Tuning an antibody against a DUF5808 protein

The target is a DUF5808 domain-containing protein from an Acidimicrobiia bacterium, or possibly one domain of it: MRTTARTDKKSRSGNWKPLKILALGLVIAAVIKELRLPQEERTWHGALGGFVPYDFRMPTMDKVKHTFWDPEGSIIVDRVFGVGWTINLGAVVAKVRSLAG

The binder starts as this antibody Fv: VH: DVQLQESGPSLVKPSQTLSLTCSVTGDLIELYAWSWIRKFPGNRLEYMGYVNVVGKAKYNPSLKSRISITRDTSKNQYYLDLNSVTTEDTATYYCANYNGDYWGQGTLVTVSA VL: DIVLTQSPATLSVTPGNSVSLSCRASQSIDENLHWYQQKSHESPRLLIKYTSLLESGIPSRFRGRGRGTRFRLSINSVETEDFGMYFCQQIKDLIRTFGGGTKLEIK

Predicted complex (target, then binder):
């Protein structure tokens, strides 16, 4: 009983703390990566380990629009600002409407 | 990470249908939109069309009803069919994601009698 | 249809010098313009999104600017690896047409 209760329950909000710590750690790692570069080589965008994208540049309005609402685009896209990926809600809505008929 | 590879015949006779396959590895094709682009002799690029995340395609009007882009999510592939080809369709054909981050290596298709 | 006109068609430059490539749209596309590089026997490589946002791994000597109908790609201190074709692409429409290209070649 005790083993089952510990493994099956998601009742503890502490599970969100490790995810938030991981997200903050990735942001810090990206900032450190840029600061370790000579100042003239800092672009403030790139990928951690060639893998997790990051972008700390000021976004354009068109990039913001296409990131969040492009019904004809990809569902998963890089975040407009910060580290990691986000969802193109326009594409998700298009997909859901396709399934509804 | 994501890789695209074109496959199909390198020689097609006039009036036949050119059929190409793009094989995608490293991600699921149903999560993205996918394009076909070709480069003519003389270094001109033409955007041919794309298939979106719901499997609906849109085409360059210059190709009108000659073109069809489809996908098979179970094989993680998408396809180009170009009907009634002429020698003017000789080009290097590329598959790419809609955003242009990932491209295949390209395949030269020659249309010759 | 949105037509992109690139100029010049060919640009000869000695390595170390700086160049600027032009792309003009037949109607306003705001900042909806991408730049690609294509070297001989390679696939196109995305350099810049949305007029000015440099892609990961692209050297900082590349810089894009413009808005509306007039756009430029600048390369400060051209290196031998920069020679090849450069294409602009409009992304305002769903069919994302390309300009005619500019060939950057060694002088």
């Amino acid at each position: 009983m005790r083993t089952t209760a510990r493994t099956d329950k998601k009742s503890r909000s502490g599970n969100w703390k490790p995810l938030k710590i991981l997200a903050l750690g990735l942001v810090i790692a990206a900032v450190i990566k840029e600061l370790r570069l000579p100042q003239e080589e800092r672009t403030w965008h790139g990928a951690l380990g060639g893998f997790v994208p990051y972008d700390f540049r000021m976004p354009t309005m068109d990039k913001v629009k296409h990131t969040f609402w492009d019904p004809e685009g990809s569902i998963i896209v890089d975040r407009v600002f910060g580290v990691g990926w986000t969802i193109n809600l326009g594409a998700v809505v298009a997909k859901v409407r396709s399934l509804a008929g | 990470d994501v890789q695209l590879q074109e496959s199909g015949p390198s020689l097609v006779k006039p009036s036949q249908t050119l059929s190409l396959t793009c094989s995608v590895t490293g991600d699921l094709i149903e999560l993205y939109a996918w394009s076909w682009i070709r480069k003519f002799p003389g270094n001109r690029l033409e955007y041919m069309g794309y298939v979106n995340v719901v499997g609906k395609a849109k085409y360059n009007p210059s190709l009108k009803s000659r073109i069809s882009i489809t996908r098979d999510t179970s094989k993680n592939q998408y396809y180009l069919d170009l009907n009634s080809v002429t020698t003017e369709d000789t080009a290097t054909y590329y598959c790419a994601n809609y955003n242009g981050d990932y491209w295949g290596q390209g395949t030269l298709v020659t249309v010759s009698a | 249809d949105i037509v992109l006109t690139q100029s010049p068609a060919t640009l000869s430059v000695t390595p170390g010098n700086s160049v600027s490539l032009s792309c003009r749209a037949s109607q306003s596309i705001d900042e909806n313009l991408h730049w690609y590089q294509q070297k001989s026997h390679e696939s196109p490589r995305l350099l810049i999104k949305y007029t000015s946002l440099l892609e990961s791994g692209i050297p900082s000597r590349f810089r894009g600017r413009g808005r509306g109908t007039r756009f430029r790609l600048s390369i400060n201190s051209v290196e031998t690896e920069d020679f090849g074709m450069y294409f602009c692409q409009q992304i305002k429409d769903l069919i994302r047409t390309f300009g005619g290209g500019t060939k950057l070649e060694i002088k």

Residues are numbered sequentially along each chain, rather than by an antibody convention. All structures here are computed, and every binding outcome is a prediction drawn from them, not a measurement.

The site mixes loops and helices. The heavy chain meets the target loop from Glu72 to Ile76 and a helical patch at Ala94, Lys95 and Ser98. The light chain covers target His45, Arg57, Thr60, Asp62, Lys63 and His66. Each variant is compared with the baseline, the best design so far.

1. Up, down or flat: how does heavy N52D with light L53P affect binding? Result: down, by prediction. In the baseline, heavy Asn52 hydrogen-bonds to target Glu72, and light Leu53 rests against target Arg57 and Lys63. The variant cannot be docked reliably. Aspartate would put one negative charge beside another, and proline could distort the light CDR2 loop, so either may be responsible.

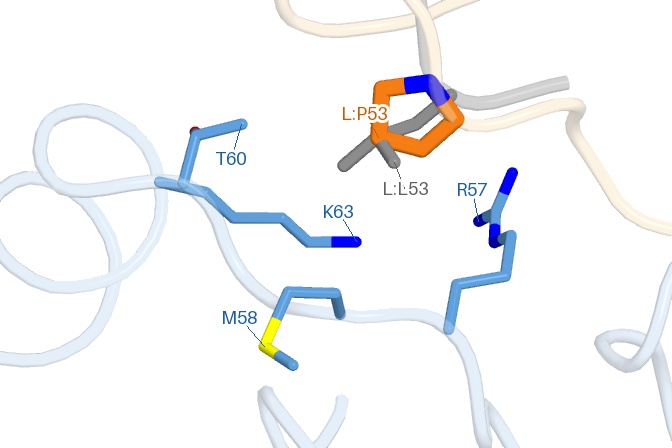
Light L53P near target Arg57, Met58, Thr60 and Lys63, with the old side chain gray, the new one orange and the target blue. The close-ups each come from a single predicted structure, whose polar contacts are dashed; the text follows the consensus of the predictions, so the two can differ.

2. If light L53M/L94I were the only difference from the baseline, would binding remain the same? Result: yes, it is predicted to stay about level. Methionine, also nonpolar, takes over leucine's contacts with target Arg57 and Lys63. Light Ile94 loses the contact Leu94 makes with target Glu72, which suggests that contact is dispensable.

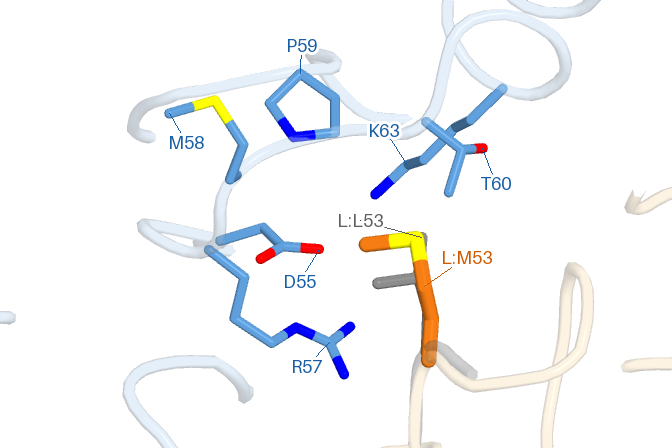
Light L53M among target residues including Arg57, Thr60 and Lys63.

3. What is the expected outcome of heavy V54G with light E31P/L53G? Result: binding is predicted to be weaker. Heavy Val54 normally nestles against target Ala94, Lys95 and Ser98, while light Glu31 touches target Thr60 and hydrogen-bonds through its backbone to Asp62. The glycines remove packing surface, and proline has no backbone NH to donate. No dependable complex emerges, and the blame cannot be divided.

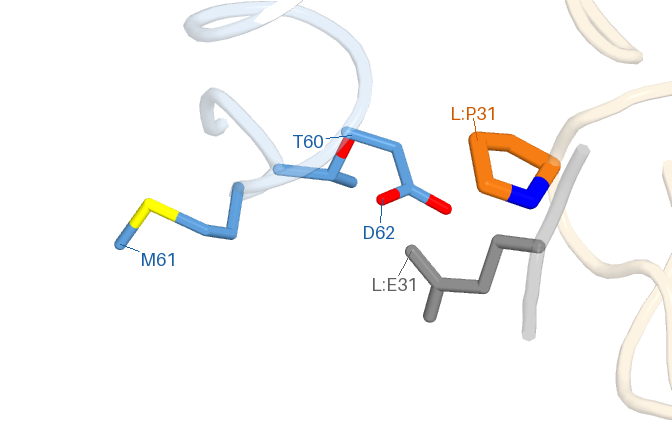
Light E31P beside target Thr60, Met61 and Asp62.

4. Does heavy V54F/Y98G send binding up, down or nowhere? Result: down, in the prediction. Phenylalanine may be too bulky for valine's place against the target helix, and glycine removes the ring that heavy Tyr98 lays on target Gly73. With the variant's placement uncertain, both explanations are inferences.

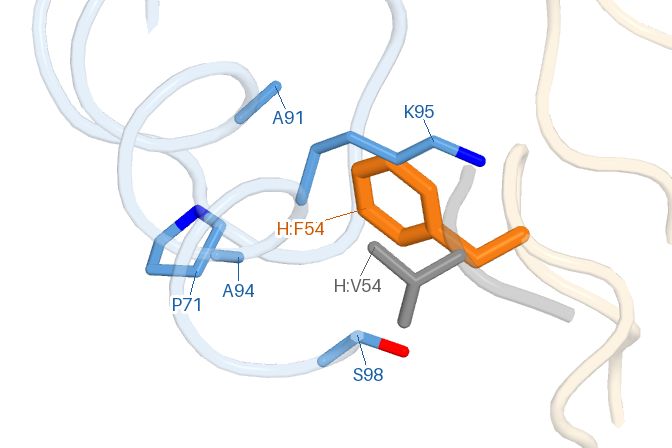
Heavy V54F near target Pro71, Ala91, Ala94, Lys95 and Ser98.

5. Would binding hold steady with heavy L31W and light L53Y? Result: yes, the computed outcome is about the same. Heavy Trp31 keeps the backbone hydrogen bond to target Ile75 and adds packing there. Light Tyr53 lies against target Arg57, Thr60 and Lys63 and hydrogen-bonds to the backbones of Met58 and Thr60. Both positions appear to have room for a ring, but the extra contacts bring no clear gain.

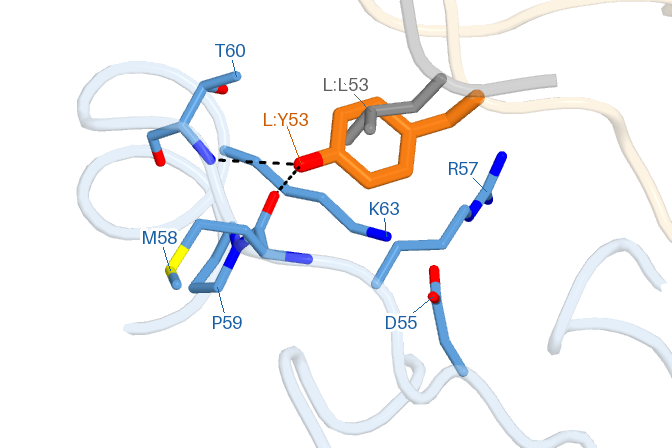
Light L53Y among target residues including Arg57, Met58, Thr60 and Lys63.

6. How should light L53E/L94R fare against the baseline? Result: binding is expected to be impaired. The charges look complementary, with glutamate near target Arg57 and Lys63 and arginine near target Glu72, yet the variant finds no convincing binding position. Perhaps leucine's nonpolar contact with the long stems of those side chains is worth more than an opposite charge.

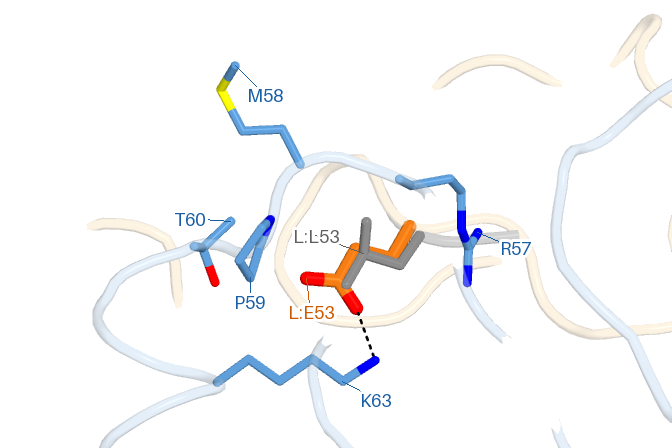
Light L53E near target Arg57, Met58, Pro59, Thr60 and Lys63.

7. Up, down or flat for heavy K56S/Y98R? Result: predicted binding goes up, and this becomes the baseline. Heavy position 56 has no lasting contact with either residue. Heavy Arg98 gives up tyrosine's packing on target Gly73 and only grazes Glu72. A positive charge near that acid plausibly helps, but the contacts explain little and neither mutation is tested alone.

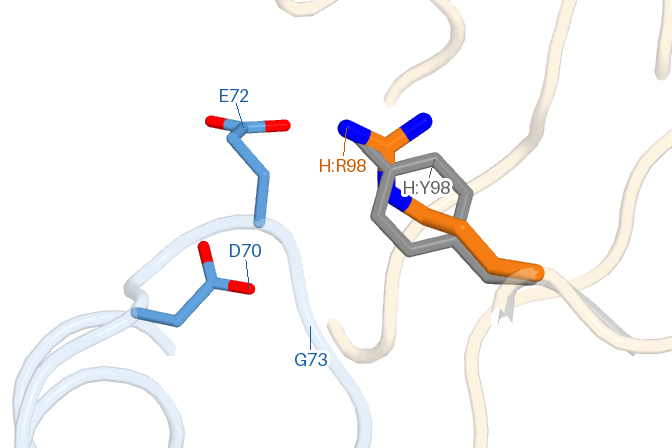
Heavy Y98R beside target Asp70, Glu72 and Gly73.

8. With only heavy R98K and light L94T changed, would binding stay the same? Result: yes, roughly, as modelled. Heavy Lys98 keeps the positive charge and hydrogen-bonds to the backbone of target Glu72. Light Thr94 drops its contact with Glu72, and light Tyr50 loses its hydrogen bond to target His66. Gains and losses may cancel, and the baseline stands.

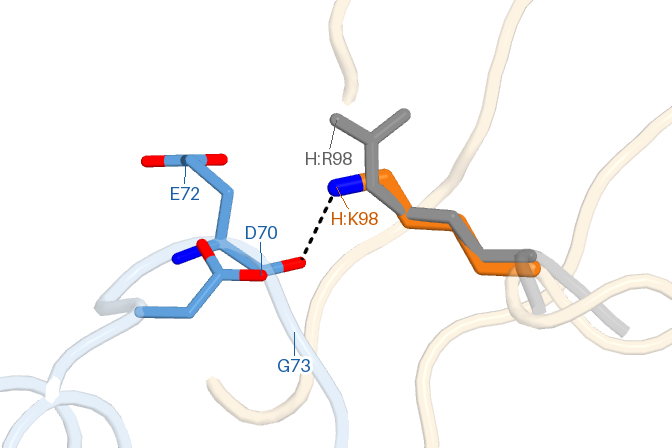
Heavy R98K beside target Asp70, Glu72 and Gly73.

9. What is expected from heavy N99G with light D30N? Result: predicted binding is comparable to the baseline. Light Asp30 sits near the like charge of target Asp62, whereas neutral Asn30 just brushes it. Heavy position 99 makes no consistent contact either way. The repulsion may be too mild for its removal to matter.

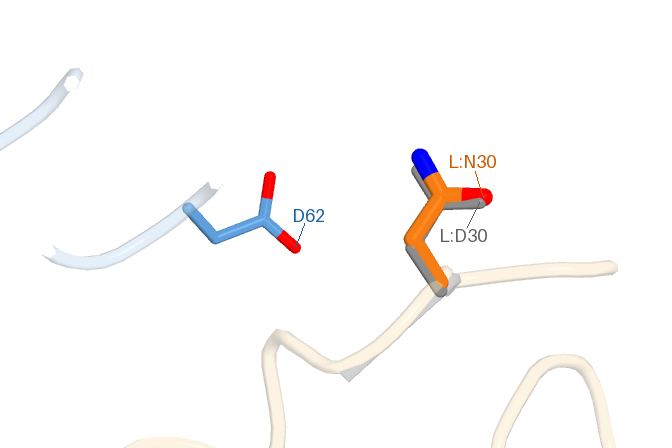
Light D30N beside target Asp62.

10. Which way does heavy Y32N move binding? Result: up, by prediction, so it is carried forward. Tyrosine leans on target Ser74 and Ile76, while the smaller asparagine stays against Ser74 and hydrogen-bonds to it. The neighbors adjust: heavy Glu30 gains a backbone hydrogen bond to target Lys95, heavy Ala33 loses contacts with Gly73 and Ser74, and heavy Val53 leaves Ser74. This lone mutation earns the credit, probably because a compact amide suits the serine's hydroxyl.

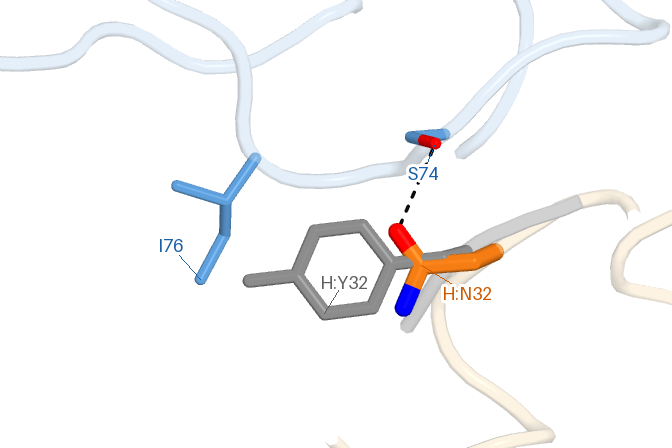
Heavy Y32N beside target Ser74 and Ile76.

11. Would light L54I/R96Y leave binding unchanged? Result: no, it is predicted to increase, and both mutations join the baseline. Light Ile54 makes the same backbone hydrogen bonds to target His45 and Arg57 as leucine does, and light position 96 has no persistent target contact before or after. The contacts do not account for this gain.

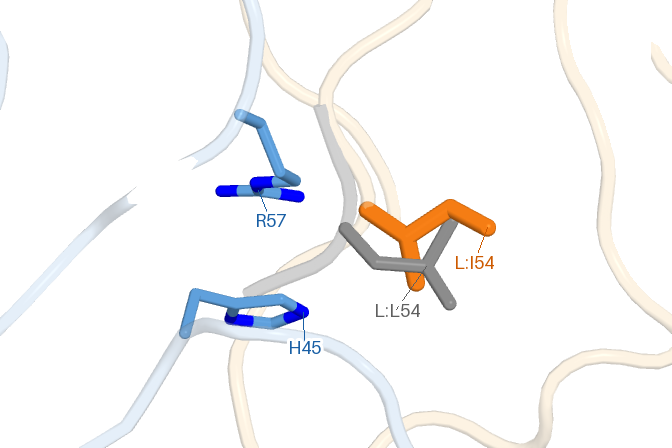
Light L54I beside target His45 and Arg57.

12. What is the outlook for light N32H? Result: predicted binding is weaker than the baseline's. Histidine, like asparagine, touches and hydrogen-bonds to target Asp62. Contacts even appear elsewhere, including light Glu31 against Asp62 and heavy Arg98 against target Glu72. Nothing there explains the decline, though the larger ring may fit less comfortably.

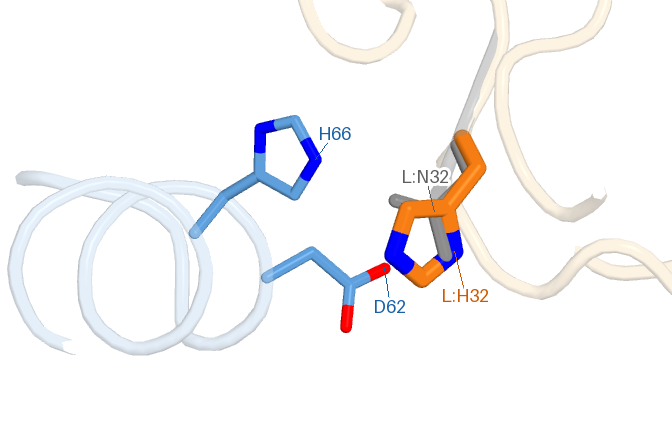
Light N32H near target Asp62 and His66.

13. Up, down or flat for heavy L28I/Y50H with light S56D? Result: up, as computed, making this the new baseline. Heavy His50 keeps tyrosine's hydrogen bond to target Glu72 without its packing, and heavy Arg98 and light Leu94 now settle against that glutamate. Light Asp56 trades serine's hydrogen bond to target His45 for contact with Gly46. Heavy position 28 stays out of contact. A better fit around Glu72 may be the reason, but no mutation is isolated.

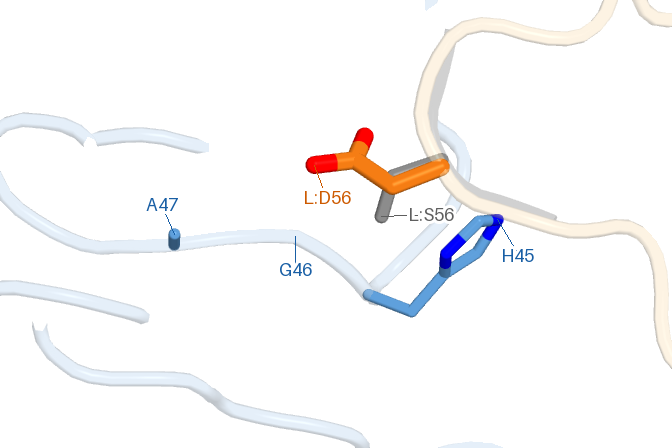
Light S56D beside target His45, Gly46 and Ala47.

14. If light Y50R were the sole change, would binding remain the same? Result: no, it is predicted to fall sharply. Light Tyr50 packs against target Thr60, Asp62, Lys63 and His66 and hydrogen-bonds to His66. With arginine, no trustworthy complex is modelled. Although it could pair with Asp62, it probably cannot replace the ring's broad surface, and it brings positive charge toward Lys63.

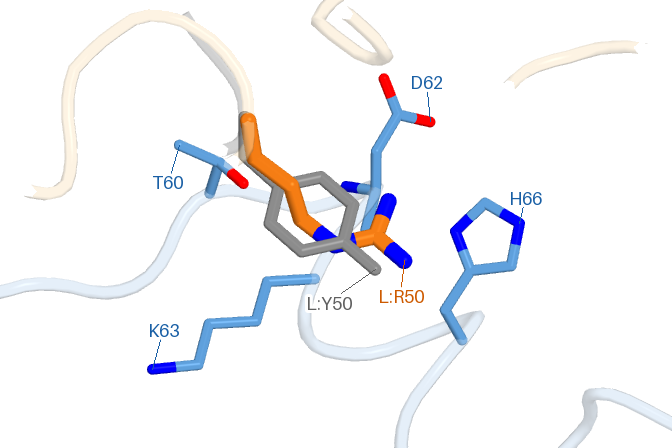
Light Y50R, laid onto the baseline's pose, with target Thr60, Asp62, Lys63 and His66.

15. What should heavy R98G with light L53I/D56E do? Result: binding is expected to be much weaker. Glycine forfeits heavy Arg98's packing on target Glu72 and its hydrogen bond to that residue's backbone. Light Ile53 keeps target Thr60 and Lys63 but loses Arg57. Light Glu56 stays on target Gly46 and adds a hydrogen bond to Ala47's backbone. Losing the arginine is a plausible cause, though the other mutations may contribute.

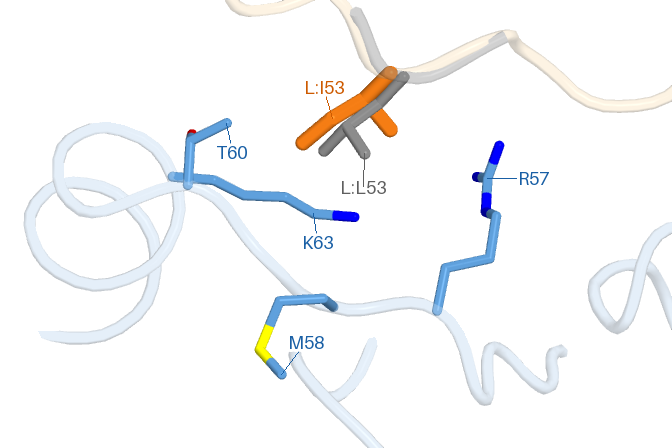
Light L53I near target Arg57, Met58, Thr60 and Lys63.

The best design is variant 13, which carries heavy L28I/Y32N/Y50H/K56S/Y98R and light L54I/S56D/R96Y: VH: DVQLQESGPSLVKPSQTLSLTCSVTGDIIELNAWSWIRKFPGNRLEYMGHVNVVGSAKYNPSLKSRISITRDTSKNQYYLDLNSVTTEDTATYYCANRNGDYWGQGTLVTVSA VL: DIVLTQSPATLSVTPGNSVSLSCRASQSIDENLHWYQQKSHESPRLLIKYTSLIEDGIPSRFRGRGRGTRFRLSINSVETEDFGMYFCQQIKDLIYTFGGGTKLEIK

It is predicted to bind far better than the starting design, with moderate confidence in the modelled interface.

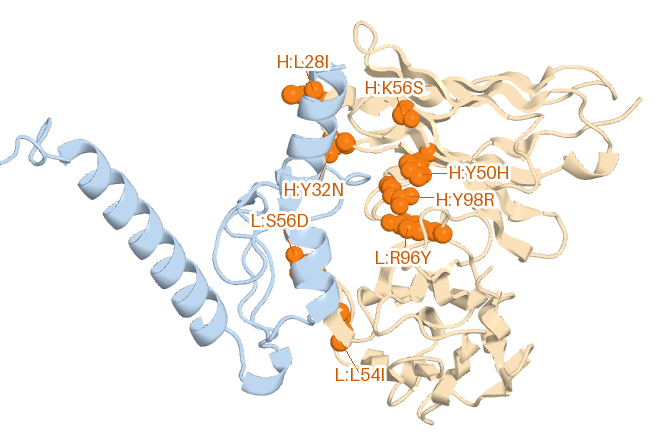
The final complex, with the target pale blue, the binder pale orange and the side chains that differ from the start as orange spheres.

So what does this target want? On the heavy chain, the predictions favor hydrogen-bond partners and positive charge around target Glu72: His50, Asn52, Arg98 (lysine appears comparable) and Lys58, which forms a salt bridge with it in the final model. They also favor a small polar Asn32 against target Ser74, and retain a compact Val54 against the helix at target Lys95.

On the light chain, they favor aromatic Tyr50 across target Thr60, Asp62, Lys63 and His66, with Asn32 at Asp62. Light position 53 seems to suit an uncharged side chain long enough to reach target Arg57, such as leucine, methionine or tyrosine. Backbone hydrogen bonds from heavy 31 and 53 and light 31 and 54 complete the interface.

The clearest things to avoid are arginine at light 50 and histidine at light 32, each predicted to weaken binding on its own. Glycine or proline at contact positions, aspartate at heavy 52, phenylalanine at heavy 54 and charges at light 53 or 94 are also suspect, though they are seen only in combinations. Extra contacts or an opposite charge do not guarantee a better prediction.